# Reshaping a minibinder against an HxlR-type helix-turn-helix protein

The target is a bacterial protein containing an HxlR-type helix-turn-helix domain, and the binder is a helical miniprotein of 68 residues.

Target sequence: MKPSHFNLPPGACQEAAAVLERIADKWSVFVIVSLSDGSLRFNELKRSVEGVSQKVLTSTLRNLERDGFITRTVTPTVPPRVDYELTALGRDVLVPLDALADWAIARRTVVAEARAAFDRHQLVQTQAGSAVAVPSRHSVSPESDVSRVSDSNLSGLPLGSEALPVYET

Starting binder: SILLKFLILQLFDARENGQISPEFIRSLLDIAYRRYGERGYRIMYYFIKNTFADDDDVQDLLRRIRRR

Folding the sequences together gives this model.
Amino acid sequence: MKPSHFNLPPGACQEAAAVLERIADKWSVFVIVSLSDGSLRFNELKRSVEGVSQKVLTSTLRNLERDGFITRTVTPTVPPRVDYELTALGRDVLVPLDALADWAIARRTVVAEARAAFDRHQLVQTQAGSAVAVPSRHSVSPESDVSRVSDSNLSGLPLGSEALPVYET
Amino acid sequence: SILLKFLILQLFDARENGQISPEFIRSLLDIAYRRYGERGYRIMYYFIKNTFADDDDVQDLLRRIRRR
Repeated sequence: MKPSHFNLPPGACQEAAAVLERIADKWSVFVIVSLSDGSLRFNELKRSVEGVSQKVLTSTLRNLERDGFITRTVTPTVPPRVDYELTALGRDVLVPLDALADWAIARRTVVAEARAAFDRHQLVQTQAGSAVAVPSRHSVSPESDVSRVSDSNLSGLPLGSEALPVYET
Repeated sequence: SILLKFLILQLFDARENGQISPEFIRSLLDIAYRRYGERGYRIMYYFIKNTFADDDDVQDLLRRIRRR
């Protein structure tokens, strides 16, 4: 069996992947973040996590408790009161989540511009296949490929072998 | 507060998916108010106002909400 990623002991990569999968789960992240300022009851959580259904919240809380990110405390009132609170592990994970949120907010326009450029390029190629002759933008694909040297070992050339840059100026 | 940051991320996701609605914006402002009071509400309100300055529908919605 081949070694795991980064010379980790057997099973360590699977354990790390499971943690990564948890923090990549949208609902898990929103629950953890909602608990950052203290414990909440189920219905308070449901009101704090926009768009979550009761079924999804229930399963999310179960998984987070099972993984050790939260604790569930039952107070024997009538009806019973159930409170959810972050563990030390759950509070630890707020640090990378906070950094990721800062990064995502700061870089949102870069991602949006890339998406828009991709969508415009797809639209041009679709229209170029119509019966109407549309000027091809593939004829110019110049200096934007300066990093092509780093890609020269790959046989997969960019679709736009044209001189025009994809980056529309 | 990290919760406000994640509400902001939800706002951007909804914008990208064309899912901004009066109910959605009202829900985010209500969450901010319940958790952080008037200060949280104002932070979120003015962030939305400034970020969507060029969106007349959002601006009209914010004006109606503000009057309450």

The site is mostly helical. Target residues Val29, Phe30, Val33, Leu97 and Ala101 form a nonpolar patch, with Asp98, Asp102, Ile105, Arg108 and Arg115 further along. The binder's first helix lies over this surface, while its second meets a more polar stretch from target Ser34 to Glu50.

Nothing here was made or tested: all structures and outcomes are computed. Each candidate is built on the current lead, initially the starting binder, and compared with it.

## K5E

With K5E, the binder is predicted to grip the target far worse. Binder Lys5, in the first helix, forms salt bridges with target Asp98 and Asp102 and rests against Ala101 and Ile105. The variant has no reliable pose, probably because glutamate brings negative charge to an already acidic spot. Lys5 stays.

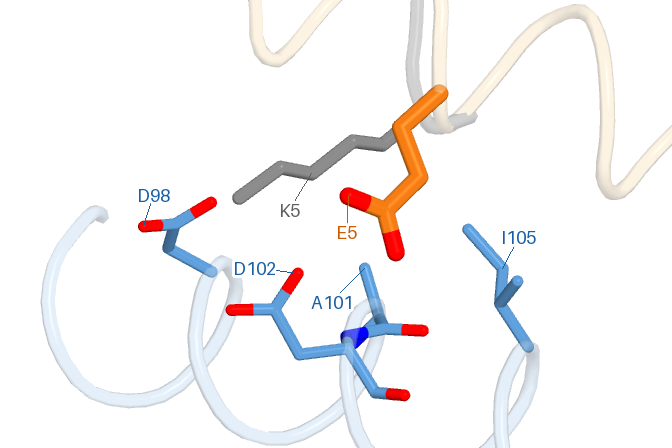
K5E overlaid on the earlier pose, with the old side chain gray, the new one orange, and target Asp98, Ala101, Asp102 and Ile105 blue. These views use one predicted model apiece and draw its polar contacts as dashes; a bond that most other predictions lack is treated as absent in the text.

## F12Y

With F12Y, the binder likely ranks alongside the current lead. Binder Phe12, further along the first helix, lies against target Arg108. Tyrosine keeps that contact and adds a hydrogen bond involving backbone, while a shift in pose brings binder Ile31 against target Glu50. These additions bring no clear benefit, so the lead is unchanged.

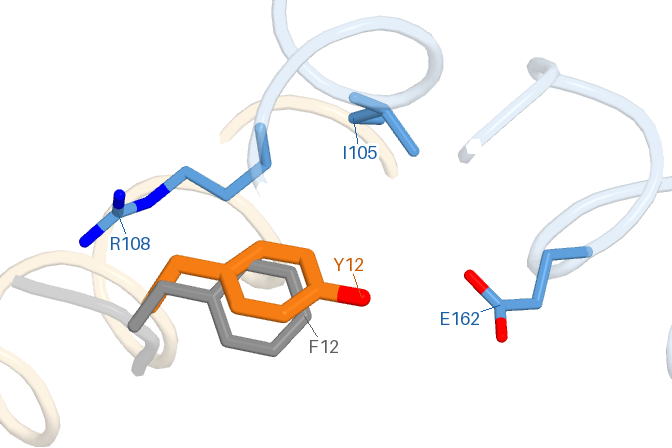
F12Y in the new pose, with target Ile105, Arg108 and Glu162.

## F6I

In the F6I variant, predicted recognition of the target is far poorer. Binder Phe6 sits in the nonpolar patch, touching target Val29, Phe30, Val33, Leu97 and Ala101. Isoleucine yields no dependable pose and is dropped. Although hydrophobic, it is shorter and branches near the backbone, so it may not fill the space the ring occupies.

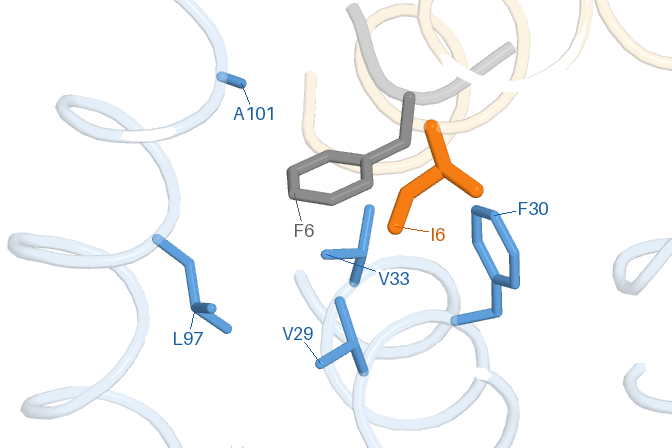
F6I overlaid on the earlier pose, with target Val29, Phe30, Val33, Leu97 and Ala101.

## L3Y and R35K

The models suggest that L3Y with R35K leaves affinity lower. Binder Leu3 touches target Val33; tyrosine also reaches Ser34 and hydrogen-bonds to the backbone of Ser48. In the second helix, Lys35 keeps arginine's hydrogen bond to the target Ser34 backbone, but the salt bridge with Asp37 becomes a simple contact. Binder Ile8 also loses target Ile105. These losses may outweigh the gains, though neither change can be blamed alone. Both are discarded.

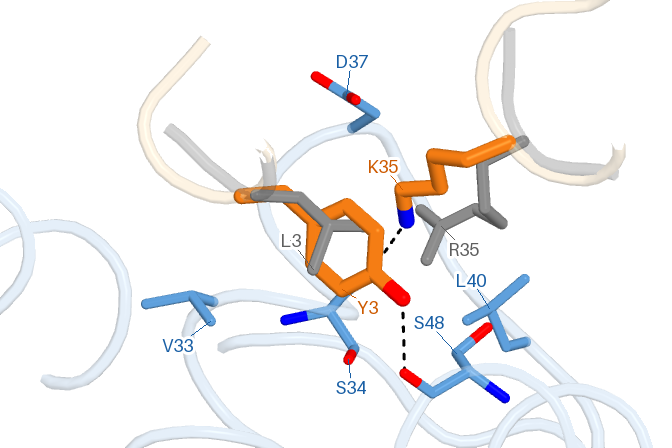
L3Y and R35K in the new pose, with target Val33, Ser34, Asp37, Leu40 and Ser48.

## I2E

I2E, compared with the current lead, is predicted to reduce affinity sharply. Binder Ile2 nestles against target Val33, Leu94, Leu97 and Asp98. Glutamate gives no trustworthy pose, plausibly because it places a charge among nonpolar side chains and beside another acid. Ile2 is retained.

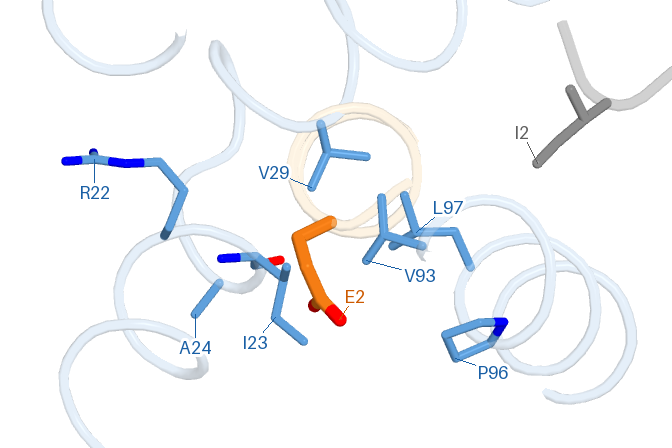
I2E overlaid on the earlier pose, with target residues including Val29, Val93, Pro96 and Leu97.

## I31Q

Swap in I31Q and the modelled binder ends up weaker. Binder Ile31, in the second helix, sits against target Ser48, whereas glutamine only grazes Arg47, Ser48 and Glu50. The pose shifts, and binder Leu9 loses target Ala104. Even on this polar surface, snug packing seems more useful than an unpaired amide. The lead stands.

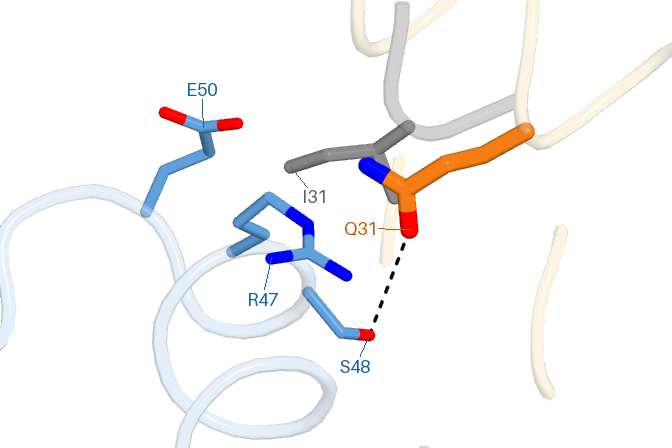
I31Q with target Arg47, Ser48 and Glu50.

## L9I

With L9I, the binder is expected to hold the target less well. Binder Leu9 meets target Ala101, Ala104 and Ile105; isoleucine misses Ala104 in a shifted pose. The two are isomers, so shape, or isoleucine's lower preference for helices, is the likely cause. Leu9 stays.

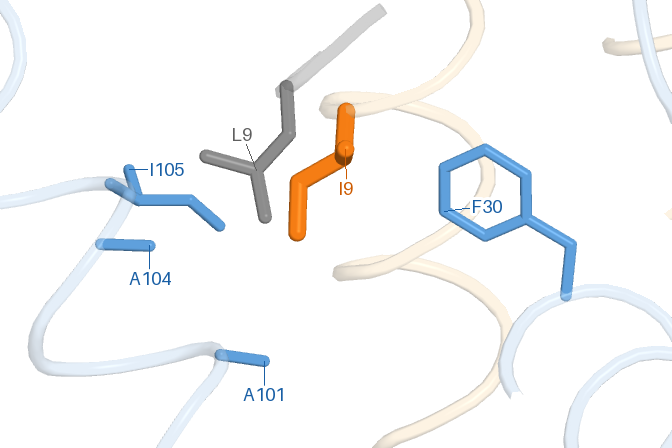
L9I with target Phe30, Ala101, Ala104 and Ile105.

## F24W and I31E

With F24W and I31E, the binder likely ranks far below the current lead. In the second helix, Phe24 leans on target Glu50 and Ile31 on Ser48. No credible pose emerges for the variant. Tryptophan may crowd the interface, or the new glutamate may repel Glu50, but the effects cannot be separated. Neither change is kept.

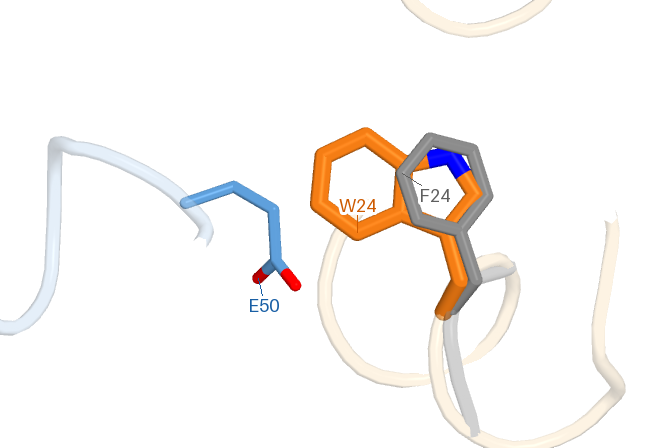
F24W overlaid on the earlier pose, with target Glu50.

## F6V

In the F6V variant, computed recognition falls far short of the lead's. Valine is smaller still than isoleucine and likewise gives no reliable pose. This strengthens the inference that the patch around target Phe30 and Leu97 needs a ring's reach. The change is set aside.

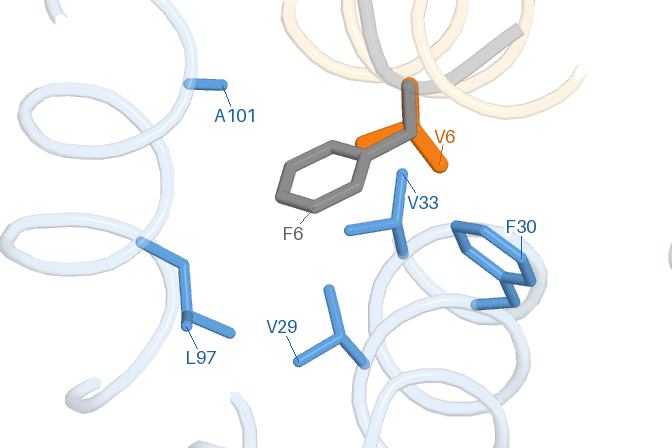
F6V with target Val29, Phe30, Val33, Leu97 and Ala101.

## L3W

It would seem that L3W leaves predicted affinity much lower. Leucine's contact with target Val33 gives way to an uncertain pose. Together with the earlier tyrosine variant, this hints that large rings fit poorly at binder position 3. Leu3 remains.

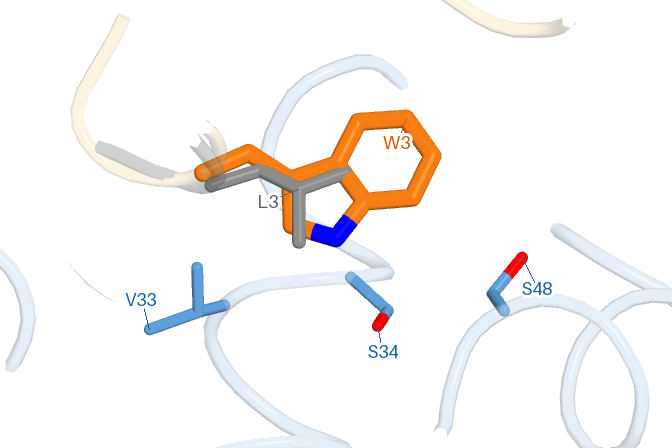
L3W with target Val33, Ser34 and Ser48.

## F12M

F12M is predicted to enhance affinity over the current lead. Methionine lies against target Arg108, as phenylalanine does. The pose shifts, with binder Arg35 gaining target Leu40 and binder Ile2 losing target Leu94. The contacts do not clearly explain the gain, though a flexible, unbranched chain may let the helix settle better. This candidate becomes the lead.

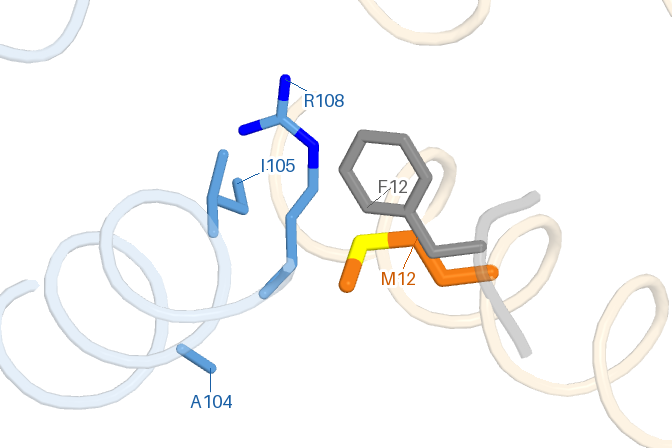
F12M with target Ala104, Ile105 and Arg108.

## F6Y

Swap in F6Y and the binder ends up stronger in the prediction. In a shifted pose, tyrosine retains phenylalanine's contacts across the nonpolar patch and adds a hydrogen bond to the backbone of target Leu97. It apparently supplies the ring that isoleucine and valine lack, while its hydroxyl finds a partner. The lead now carries F12M and F6Y.

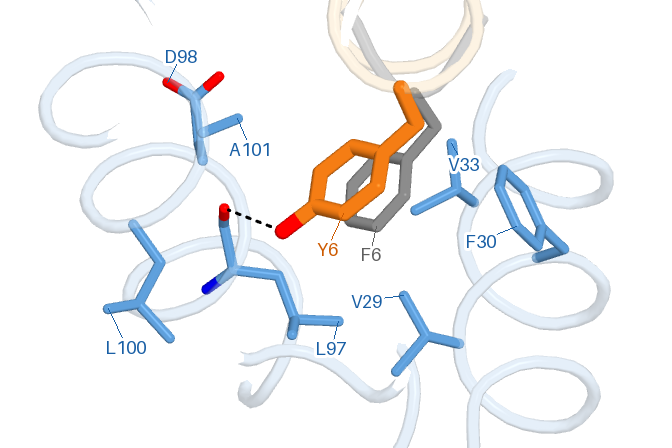
F6Y in the new pose, with target residues including Phe30, Val33, Leu97 and Ala101.

## M12L

With M12L, the binder is predicted to grip the target worse. In the current lead, Met12 touches both target Ile105 and Arg108. Leucine keeps only Arg108 as the pose shifts, perhaps because its shorter, branched chain adapts less readily. Met12 is retained.

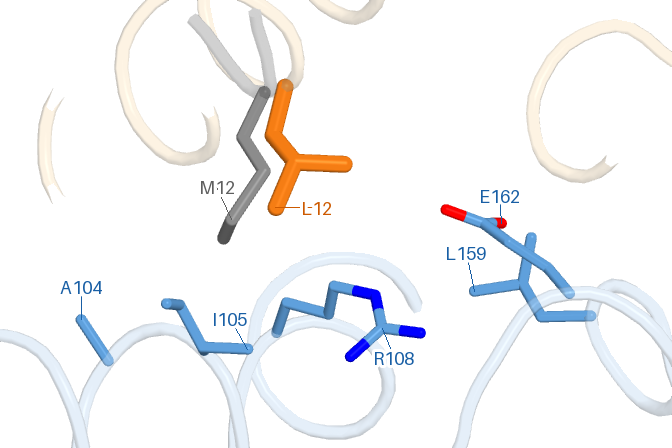
M12L with target residues including Ala104, Ile105 and Arg108.

## Y6I and I31H

With Y6I and I31H, the binder likely ranks far below the lead. The changes remove binder Tyr6, with its packing and hydrogen bond, and binder Ile31, which now touches target Ser48 and Glu50. No dependable pose results. Isoleucine at position 6 is already very costly on its own, so histidine's effect is unknown. Both are dropped.

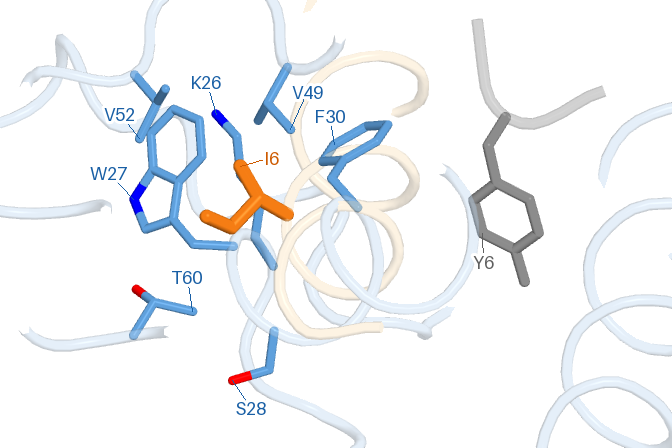
Y6I overlaid on the earlier pose, with target residues including Lys26, Trp27, Ser28 and Phe30.

## Q10P and M12R

In the variant with Q10P and M12R, modelled recognition is far poorer. Binder Gln10 touches target Phe30 and Glu50 and hydrogen-bonds to the Glu50 backbone. The variant adopts a different pose, with Pro10 against target Arg22 and Arg12 making no lasting contact. Proline may disrupt the first helix, and arginine may repel target Arg108; either could contribute. The lead is unchanged.

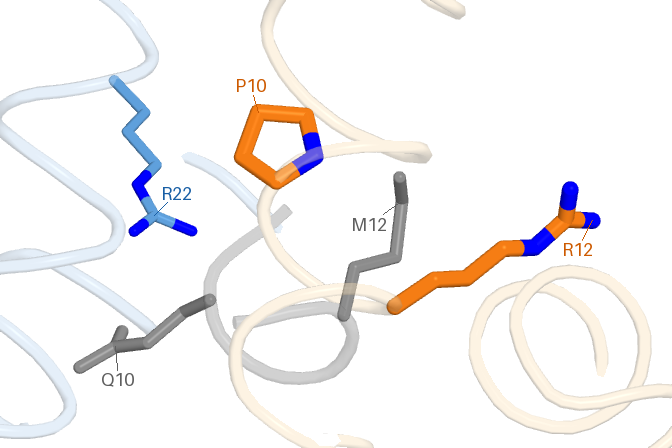
Q10P and M12R in the new pose, with target Arg22.

## E16M and R34F

By the prediction, E16M with R34F leaves affinity higher. At binder position 16, a salt bridge with target Arg115 gives way to methionine packing against it. In the second helix, Arg34 hydrogen-bonds to the backbone of target Arg47 but brings like charges close; phenylalanine instead rests against Glu44 and Arg47. Binder Leu9 loses target Ile105. Relieved repulsion and new packing may outweigh the losses, though neither change can be credited alone. Both are kept.

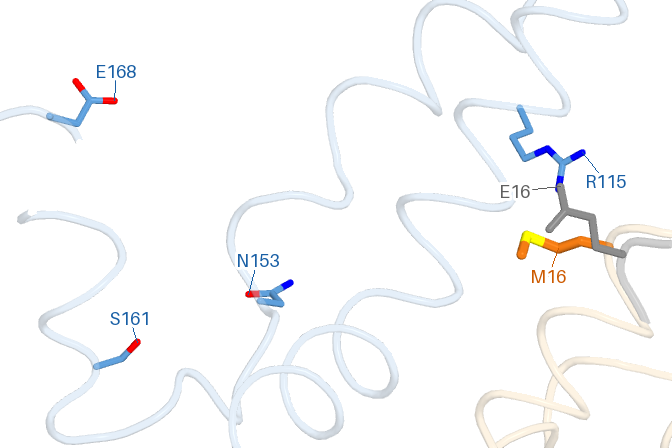
E16M with target residues including Arg115.

## The final design

The best design combines F6Y, F12M, E16M and R34F. It is predicted to bind far better than the starting binder, with a confidently modelled interface.

Final binder: SILLKYLILQLMDARMNGQISPEFIRSLLDIAYFRYGERGYRIMYYFIKNTFADDDDVQDLLRRIRRR

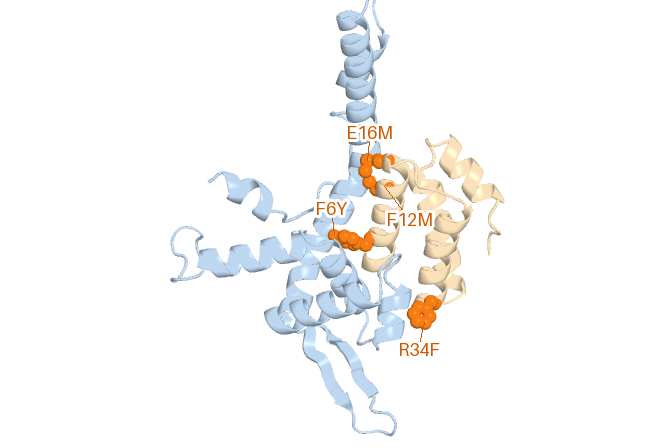
The final complex, with the target pale blue, the binder pale orange and the changed side chains as orange spheres.

## What this target wants

The predictions favor a first helix with nonpolar Ile2, modestly sized Leu3 and Leu9, and positive Lys5 facing target Asp98 and Asp102. Position 6 needs an aromatic ring, with tyrosine preferred for its apparent hydrogen bond to the target Leu97 backbone. Methionine does best at position 12, beside target Ile105 and Arg108.

In the second helix, the models favor Ile31 against target Ser48 and Glu50. Met16 and Phe34, each lying against a target arginine, are supported only as a pair. Gln10, Phe24 and Arg35 are reasonable to keep, although none is changed in isolation.

The predictions argue against acids at positions 2 and 5, large rings at 3, short branched chains at 6, isoleucine at 9, leucine at 12 and glutamine at 31. Proline within the first helix is also suspect.